# A minibinder against a crab C-type lectin

The target was a C-type lectin from Eubrachyura.

Target sequence: MRGIAALAVASVAVGLASGQTRACQNGFVEVGGECLAFLASYGTWDNQLQSCTMVGGSLAKVTGDLHNAVYQHIIDSELTDKCFWIGGSDRLVEGQWKWENDQTDIPLGGPHWDPCEPEPEGGSSENYLAICPSMYYYKDYPGSSLHYAICQIF

Starting minibinder sequence: QSEEEEERLEAIERFIEILEEQLEELLEDPGDEENQKIIIAIIEQIILLTYLKENGFSKRHLVFQ

This is the structural model for those sequences.
């Protein structure tokens, strides 16, 4: 509990310190200092990655302070009935989760994964990350699942 | 503008081709319920992309408000 809380506090402090408004391209909104697009198209992970690439980005790296900012944006925009693909995958090495845009590691456990139902113990068939109602923790899904998507301009 | 628009149109065309190949493969087993859901999603995506190609690309058509 304290270790998770300390990490979250440090992430929040960094976000507050930056405090600047970023001008984002048409179709993108500023969320947590990043430019994100919440796609209205519905598709597989691969097809949603391609949609993000088409507009100059990739599937979003929803980690650190950005995860909380995205959660709040989903609530404020009344998108709480929707799941969103994000840019995490373990398809190259099962159990080793990485962000698609930069191949950095995604740590297991809190605070981003559900502390009451730890994911990603879905095995080799659920290799992709989405965030879903009601709490928008990371959860693994088969790539053939159909979700909306969050794109990011890095 | 004209260079960015041309690149976007080419990207749209490539994406439609990818989707059409996926659709063709899925239609070999159209009775599978999961395949049917994916087929519908792909068709809807092709329809949107075709609209953008024919009517000018705008990112606002791709996103929630």
């Amino acid at each position: 509990m304290r270790g998770i809380a300390a990490l979250a506090v440090a992430s929040v402090a960094v976000g507050l310190a930056s405090g600047q408004t970023r001008a984002c391209q048409n179709g993108f909104v500023e969320v947590g200092g990043e430019c994100l697009a919440f796609l209205a198209s519905y598709g597989t992970w691969d097809n949603q990655l391609q949609s993000c690439t088409m507009v100059g980005g990739s599937l979003a790296k929803v980690t650190g302070d950005l995860h909380n900012a995205v959660y709040q944006h989903i609530i404020d925009s009344e998108l709480t009935d929707k799941c969103f693909w994000i840019g995490g995958s373990d398809r190259l090495v099962e159990g080793q989760w990485k962000w698609e845009n930069d191949q950095t590691d995604i740590p297991l456990g809190g605070p981003h994964w559900d502390p009451c139902e730890p994911e990603p113990e879905g095995g080799s068939s659920e290799n992709y990350l989405a965030i879903c109602p009601s709490m928008y923790y990371y959860k693994d899904y088969p790539g053939s699942s159909l979700h909306y998507a969050i794109c990011q301009i890095f | 503008q004209s260079e960015e628009e041309e690149e976007r149109l080419e990207a749209i065309e490539r994406f439609i081709e990818i989707l059409e190949e996926q659709l063709e493969e899925l239609l070999e087993d159209p009775g599978d319920e999961e395949n049917q859901k994916i087929i519908i999603a792909i068709i809807e995506q092709i329809i949107l992309l075709t609209y953008l190609k024919e009517n000018g690309f705008s990112k606002r058509h791709l996103v929630f408000q």

Every structure and binding outcome described here was predicted by computation rather than measured.

## The helices around target Asn47

The first mutant carried L19R in binder helix 1, where Leu19 had grazed target Asn47. The mutation was predicted to diminish binding severely, and the starting design remained the running best. No reliable binding arrangement emerged, perhaps because a long, charged side chain fitted poorly where leucine had sat.

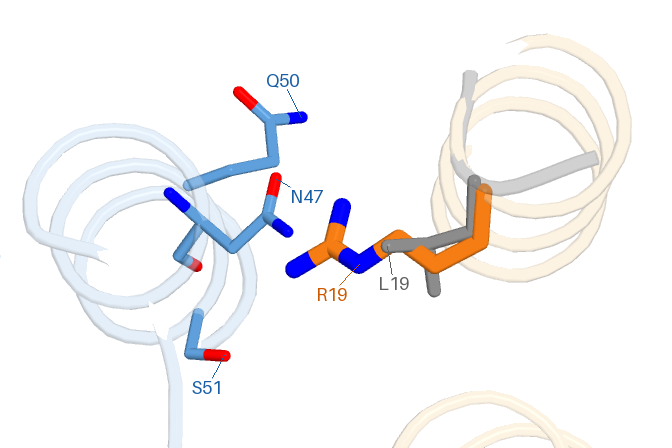
L19R laid onto the earlier pose, with the old side chain gray, the new one orange, and target Asn47, Gln50 and Ser51 blue. Only one of the repeated predictions is pictured each time, with dashes for its possible hydrogen bonds; the text counts only contacts that most of the models share.

In binder helix 2, I42F enlarged an isoleucine that also lightly touched target Asn47. This mutant was inferior by the score and was dropped. The ring kept only that light contact, while binder Phe15 left target Ser51 and binder Gln22 lost its hydrogen bond to target Asn47. The extra bulk probably disturbed its neighbours.

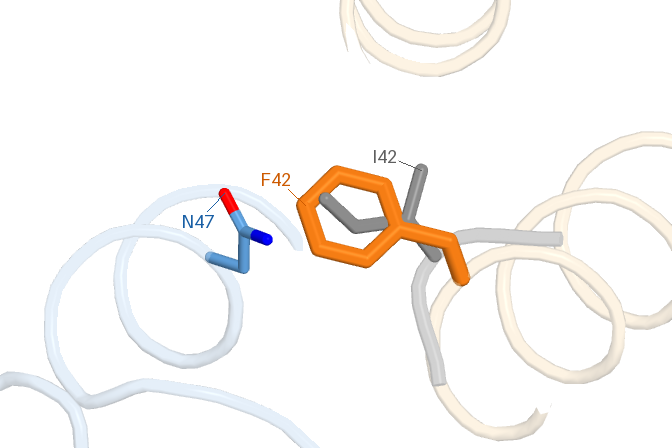
I42F beside target Asn47.

Q22T shortened binder Gln22, the helix 1 residue hydrogen-bonded to target Asn47. It was predicted to be highly damaging. The binder could no longer be placed with confidence; threonine may have lacked the reach for that bond, and its β-branched shape is less suited to a helix.

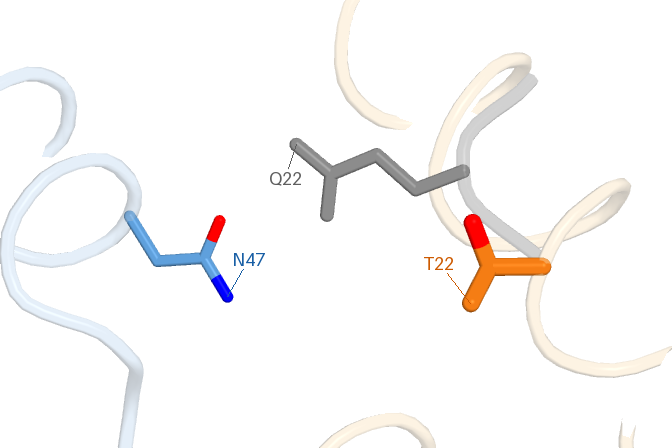
Q22T beside target Asn47.

Q45L replaced a glutamine in binder helix 2 that hydrogen-bonded to target Gln48 and Ser51. Predicted to boost binding greatly, it gave the new running best. Leucine made only glancing contacts with target Ser41, Asn47 and Ser51, which hardly explained so large a gain. Possibly it spared the cost of stripping water from an amide and let the surrounding surfaces settle together.

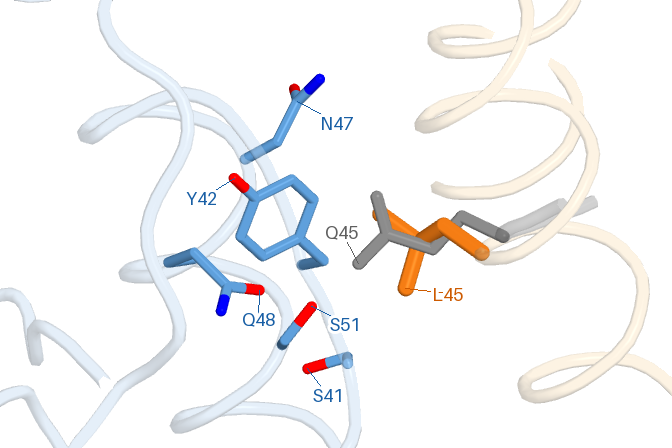
Q45L among target Ser41, Tyr42, Asn47, Gln48 and Ser51.

## The tail and the patches at target Leu146 and Met54

A41V and F64I were made together. Binder Ala41 in helix 2 had rested against target Tyr42 and Leu146. Binder Phe64, in the C-terminal tail, had formed a backbone hydrogen bond with target Phe38 and nestled among that residue, Leu39, Ala40, Leu79, Lys82, Phe84 and Tyr148. The pair was far inferior by the score and yielded no dependable complex. Crowding by valine or loss of the aromatic ring could each have been responsible.

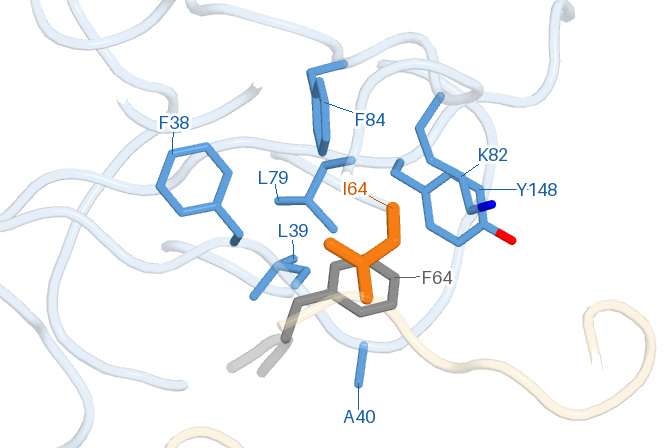
F64I with target Phe38, Leu39, Ala40, Leu79, Lys82, Phe84 and Tyr148.

I38L moved the branch point of a binder helix 2 side chain lying against target Leu146. It was predicted to be tolerated, without benefit, and was not kept. Leucine brushed target Thr44 and Leu146. Binder Val63 gained contact with target Leu39, while binder Leu19 and Ala41 parted from target Asn47 and Leu146, respectively, so gains and losses may have balanced.

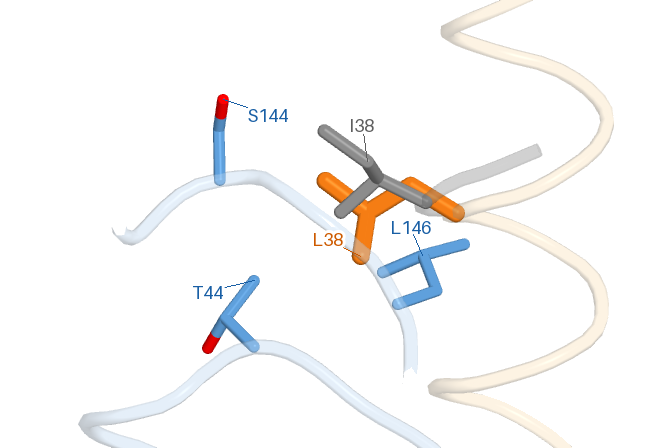
I38L near target Thr44, Ser144 and Leu146.

I12V in helix 1 and L52F in helix 2 altered two binder residues that both leaned on target Met54. Together they were predicted to diminish binding. Valine held the contact, whereas phenylalanine found no lasting partner on the target. That hinted at a poorly fitting ring, although this mutant could not separate the two effects.

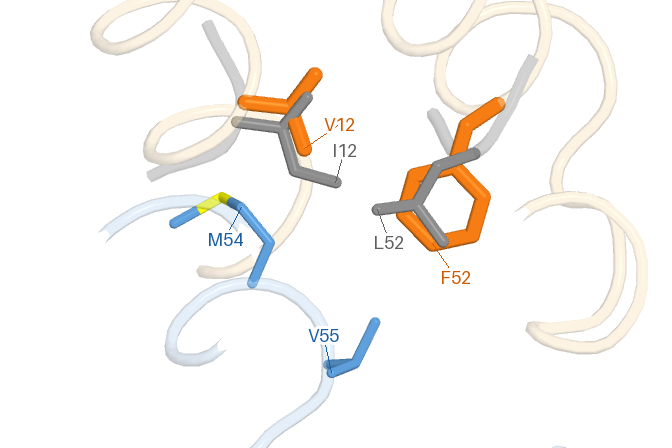
I12V and L52F with target Met54 and Val55.

I40K put a charge in place of binder Ile40, a helix 2 residue with no persistent target contact. Predicted binding was essentially unchanged, and the running best stood. Lysine likewise stayed clear of the target, presumably with its charge in solvent.

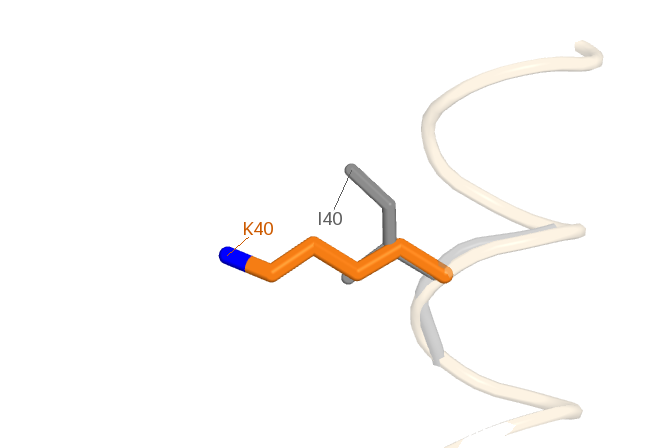
I40K, with no target residue near enough to be drawn.

The next mutant combined I38L and I40K, changing both the binder isoleucine on target Leu146 and the one away from the interface. The combination was predicted to be severely damaging. Binder Leu38 again skimmed target Thr44 and Leu146, binder Lys40 found no partner, and binder Leu19 lost target Asn47. These changes had all appeared in the single mutants and did not explain the result.

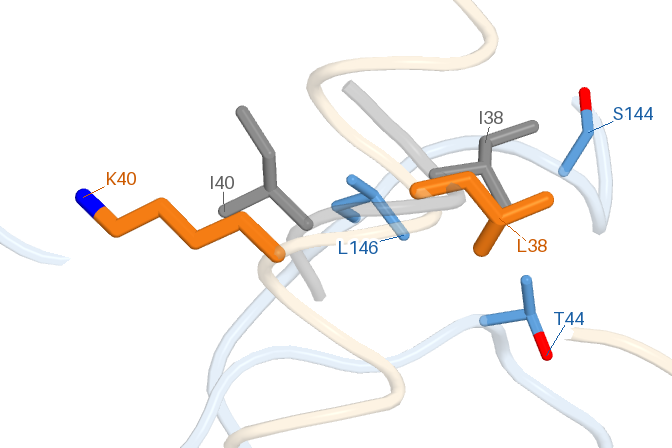
I38L and I40K with target Thr44, Ser144 and Leu146.

F57G and F64I removed both phenylalanine rings from the binder's tail. Phe57 had covered target Asn26, Gly27, Phe28 and Val55, and Phe64 had filled the pocket around target Phe38 and Tyr148. By the score, this mutant was far inferior. Its placement on the target became uncertain, plausibly because the tail lost nonpolar surface and gained flexibility, but neither mutation could be blamed alone.

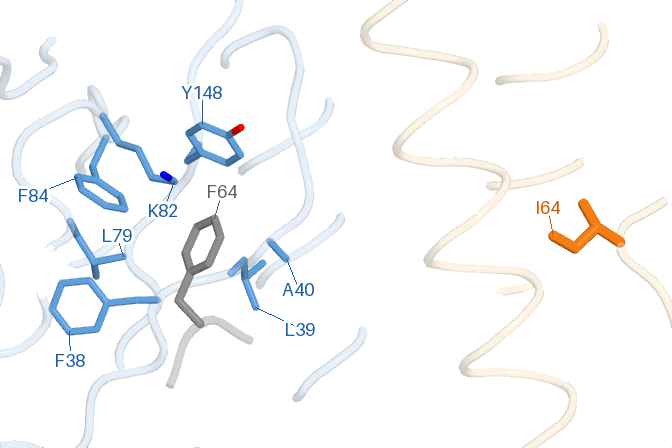
F64I laid onto the earlier pose, with target residues including Phe38, Leu79, Phe84 and Tyr148.

## Helix 2 and the loop beyond it

L45I exchanged binder Leu45, in light contact with target Ser41, Asn47 and Ser51, for its isomer. The exchange was predicted to diminish binding sharply, so leucine stayed. The binder moved on the target: isoleucine grazed the same residues plus target Tyr42 and Gly43, and binder Val63 reached target Leu39. Hydrophobicity alone thus seemed insufficient here, and branching next to the backbone may have altered how the helix sat.

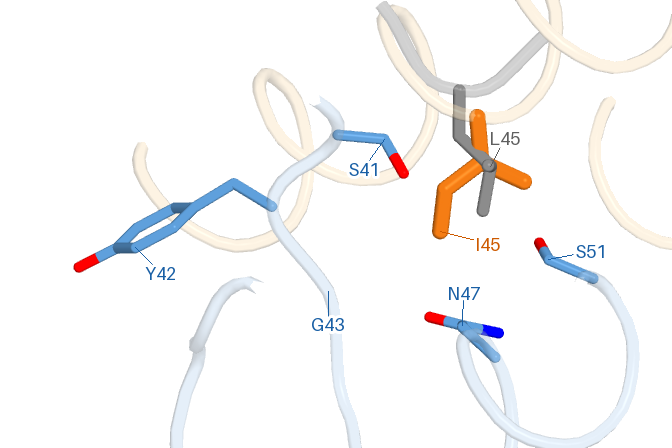
L45I, with the old binder laid onto the new pose, near target Ser41, Tyr42, Gly43, Asn47 and Ser51.

K37R and F64D changed binder Lys37, at the fringe of target Leu146, and binder Phe64, in the pocket by target Phe38. The prediction was that the pair would be very damaging. No trustworthy complex was obtained. Placing a carboxylate in a largely nonpolar pocket seemed the likelier cause, though the arginine was not tested alone.

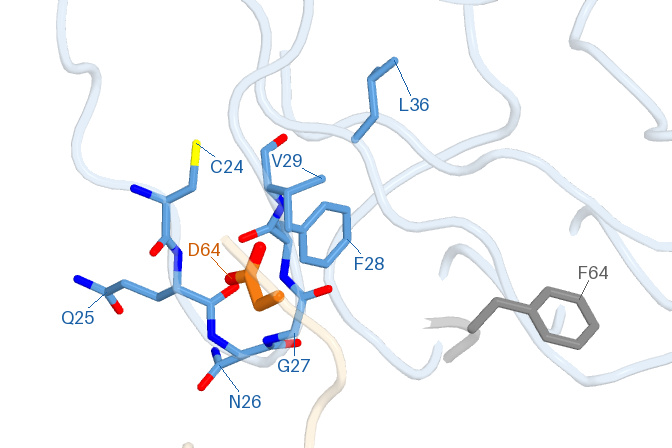
F64D laid onto the earlier pose, with target Cys24 through Val29 and Leu36.

K37E reversed the charge of binder Lys37, which just reached target Leu146 from helix 2. The mutant was level with the running best by the score and was set aside. Glutamate kept the faint contact, although binder Leu19 slipped off target Asn47. The sign of the charge appeared to matter little at this edge.

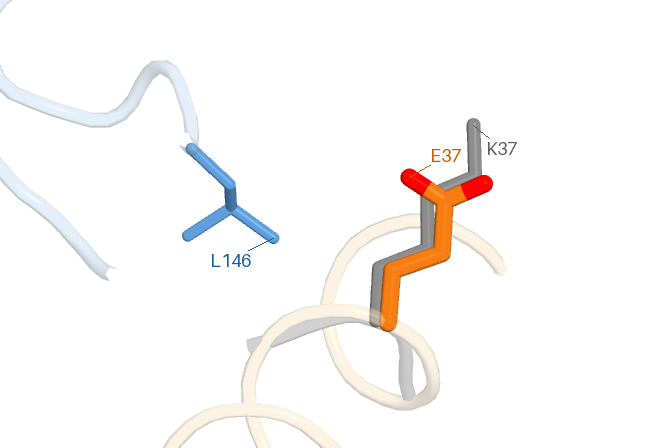
K37E beside target Leu146.

S58D and K59P changed neighbours in the binder's tail loop, where Ser58 had no stable target contact and Lys59 lay against target Gly27. The pair was predicted to be advantageous and joined Q45L in the running best. Binder Asp58 stayed free of the target, and binder Pro59 lightly met target Asn26 and Val55. Binder Phe57 gained target Met54, and binder Arg60 gained target Asn26. Meanwhile, binder Ala11 and Phe15 lost target Met54, and binder Ala41 lost target Tyr42. Proline may have stiffened the loop in a useful shape, but the credit belonged to the pair.

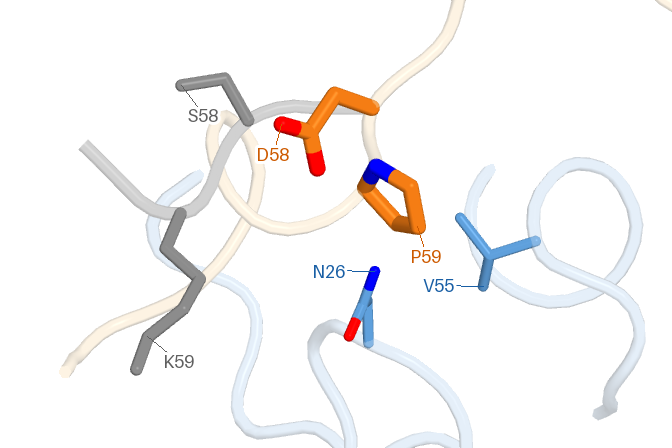
S58D and K59P, with the old binder laid onto the new pose, near target Asn26 and Val55.

K37E was then made on this new background, where binder Lys37 still skirted target Leu146. It was predicted to leave binding about the same and was not adopted. Glutamate made the same marginal contact, consistent with a mostly exposed position.

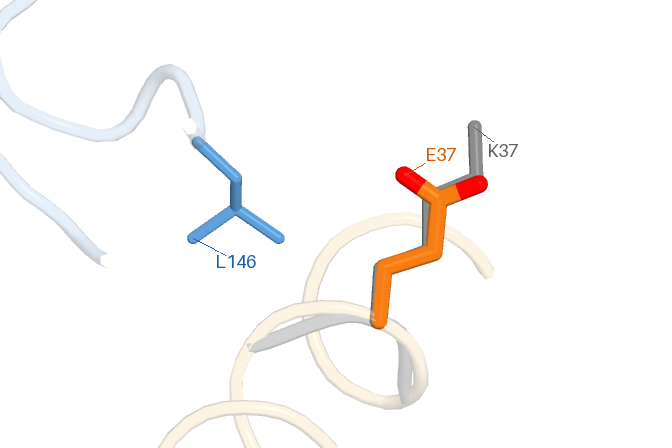
K37E next to target Leu146.

## The flanks of the helical face

I12V was paired with K37E, trimming binder Ile12 on target Met54 and reversing the charge near target Leu146. The mutant was neither superior nor inferior by the score, and the running best was retained. Both new residues preserved their contacts, and target Met54 regained binder Ala11 and Phe15 while losing binder Leu49. This tolerance of valine suggested that L52F had caused the earlier decline, although the background differed.

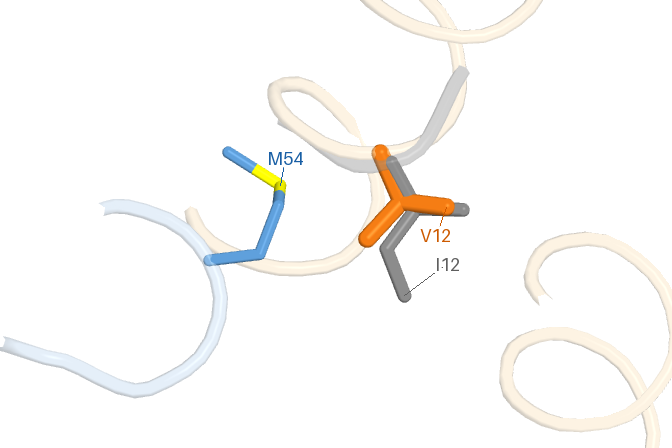
I12V against target Met54.

I40K was also revisited, with binder Ile40 still lacking a consistent target partner. The mutation was predicted to be tolerated but offered no gain and was not carried forward. Lysine formed no lasting contact either, which probably accounted for the indifference.

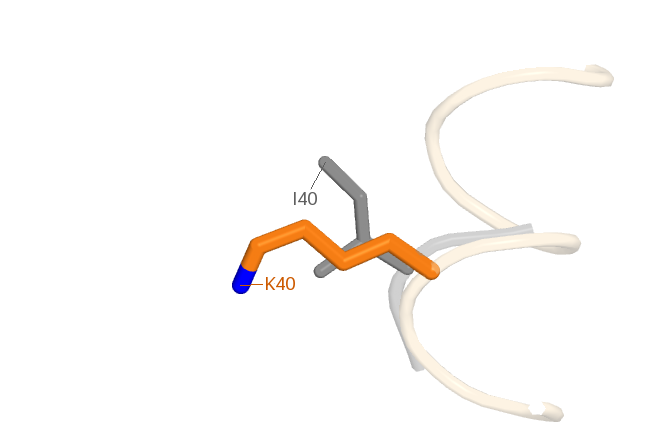
I40K, with no target residue within drawing distance.

## The whole interface

The best design overall carried Q45L, S58D and K59P. It was far superior to the start by the score, and its interface was predicted with confidence.

Final sequence: QSEEEEERLEAIERFIEILEEQLEELLEDPGDEENQKIIIAIIELIILLTYLKENGFDPRHLVFQ

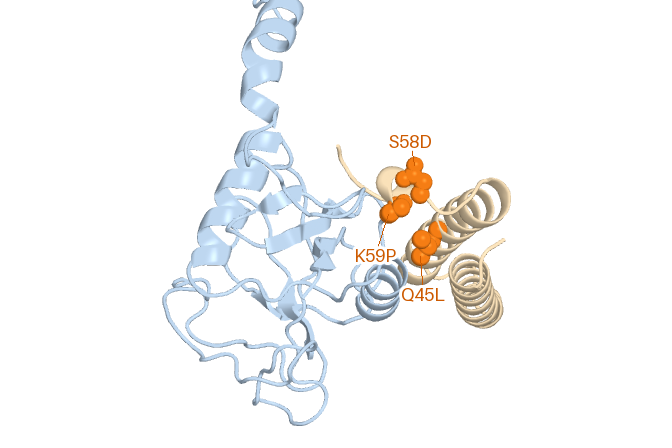
The final complex, with the target pale blue, the binder pale orange, and the side chains changed by Q45L, S58D and K59P as orange spheres.

The predictions favored a largely nonpolar helical face joined to an anchored tail. Binder Phe15 and Leu19 lay against target Asn47, with binder Gln22 supplying a hydrogen bond. Aliphatic side chains at binder positions 12 and 49 met target Met54, and those at 38 and 41 met target Leu146. At binder position 45, leucine was strongly preferred to both glutamine and isoleucine. In the tail, the favored binder had Asp58 with Pro59, backbone hydrogen bonds from Leu62 and Phe64 to target Ala40 and Phe38, and aromatic rings at 57 and 64, although those rings were only ever replaced in double mutants.

The predictions disfavored arginine at binder position 19, threonine at 22, phenylalanine at 42 and probably at 52, and every mutant lacking Phe64. They allowed charge changes at binder positions 37 and 40, but not I40K together with I38L, so mutations tolerated separately could not be assumed safe in combination.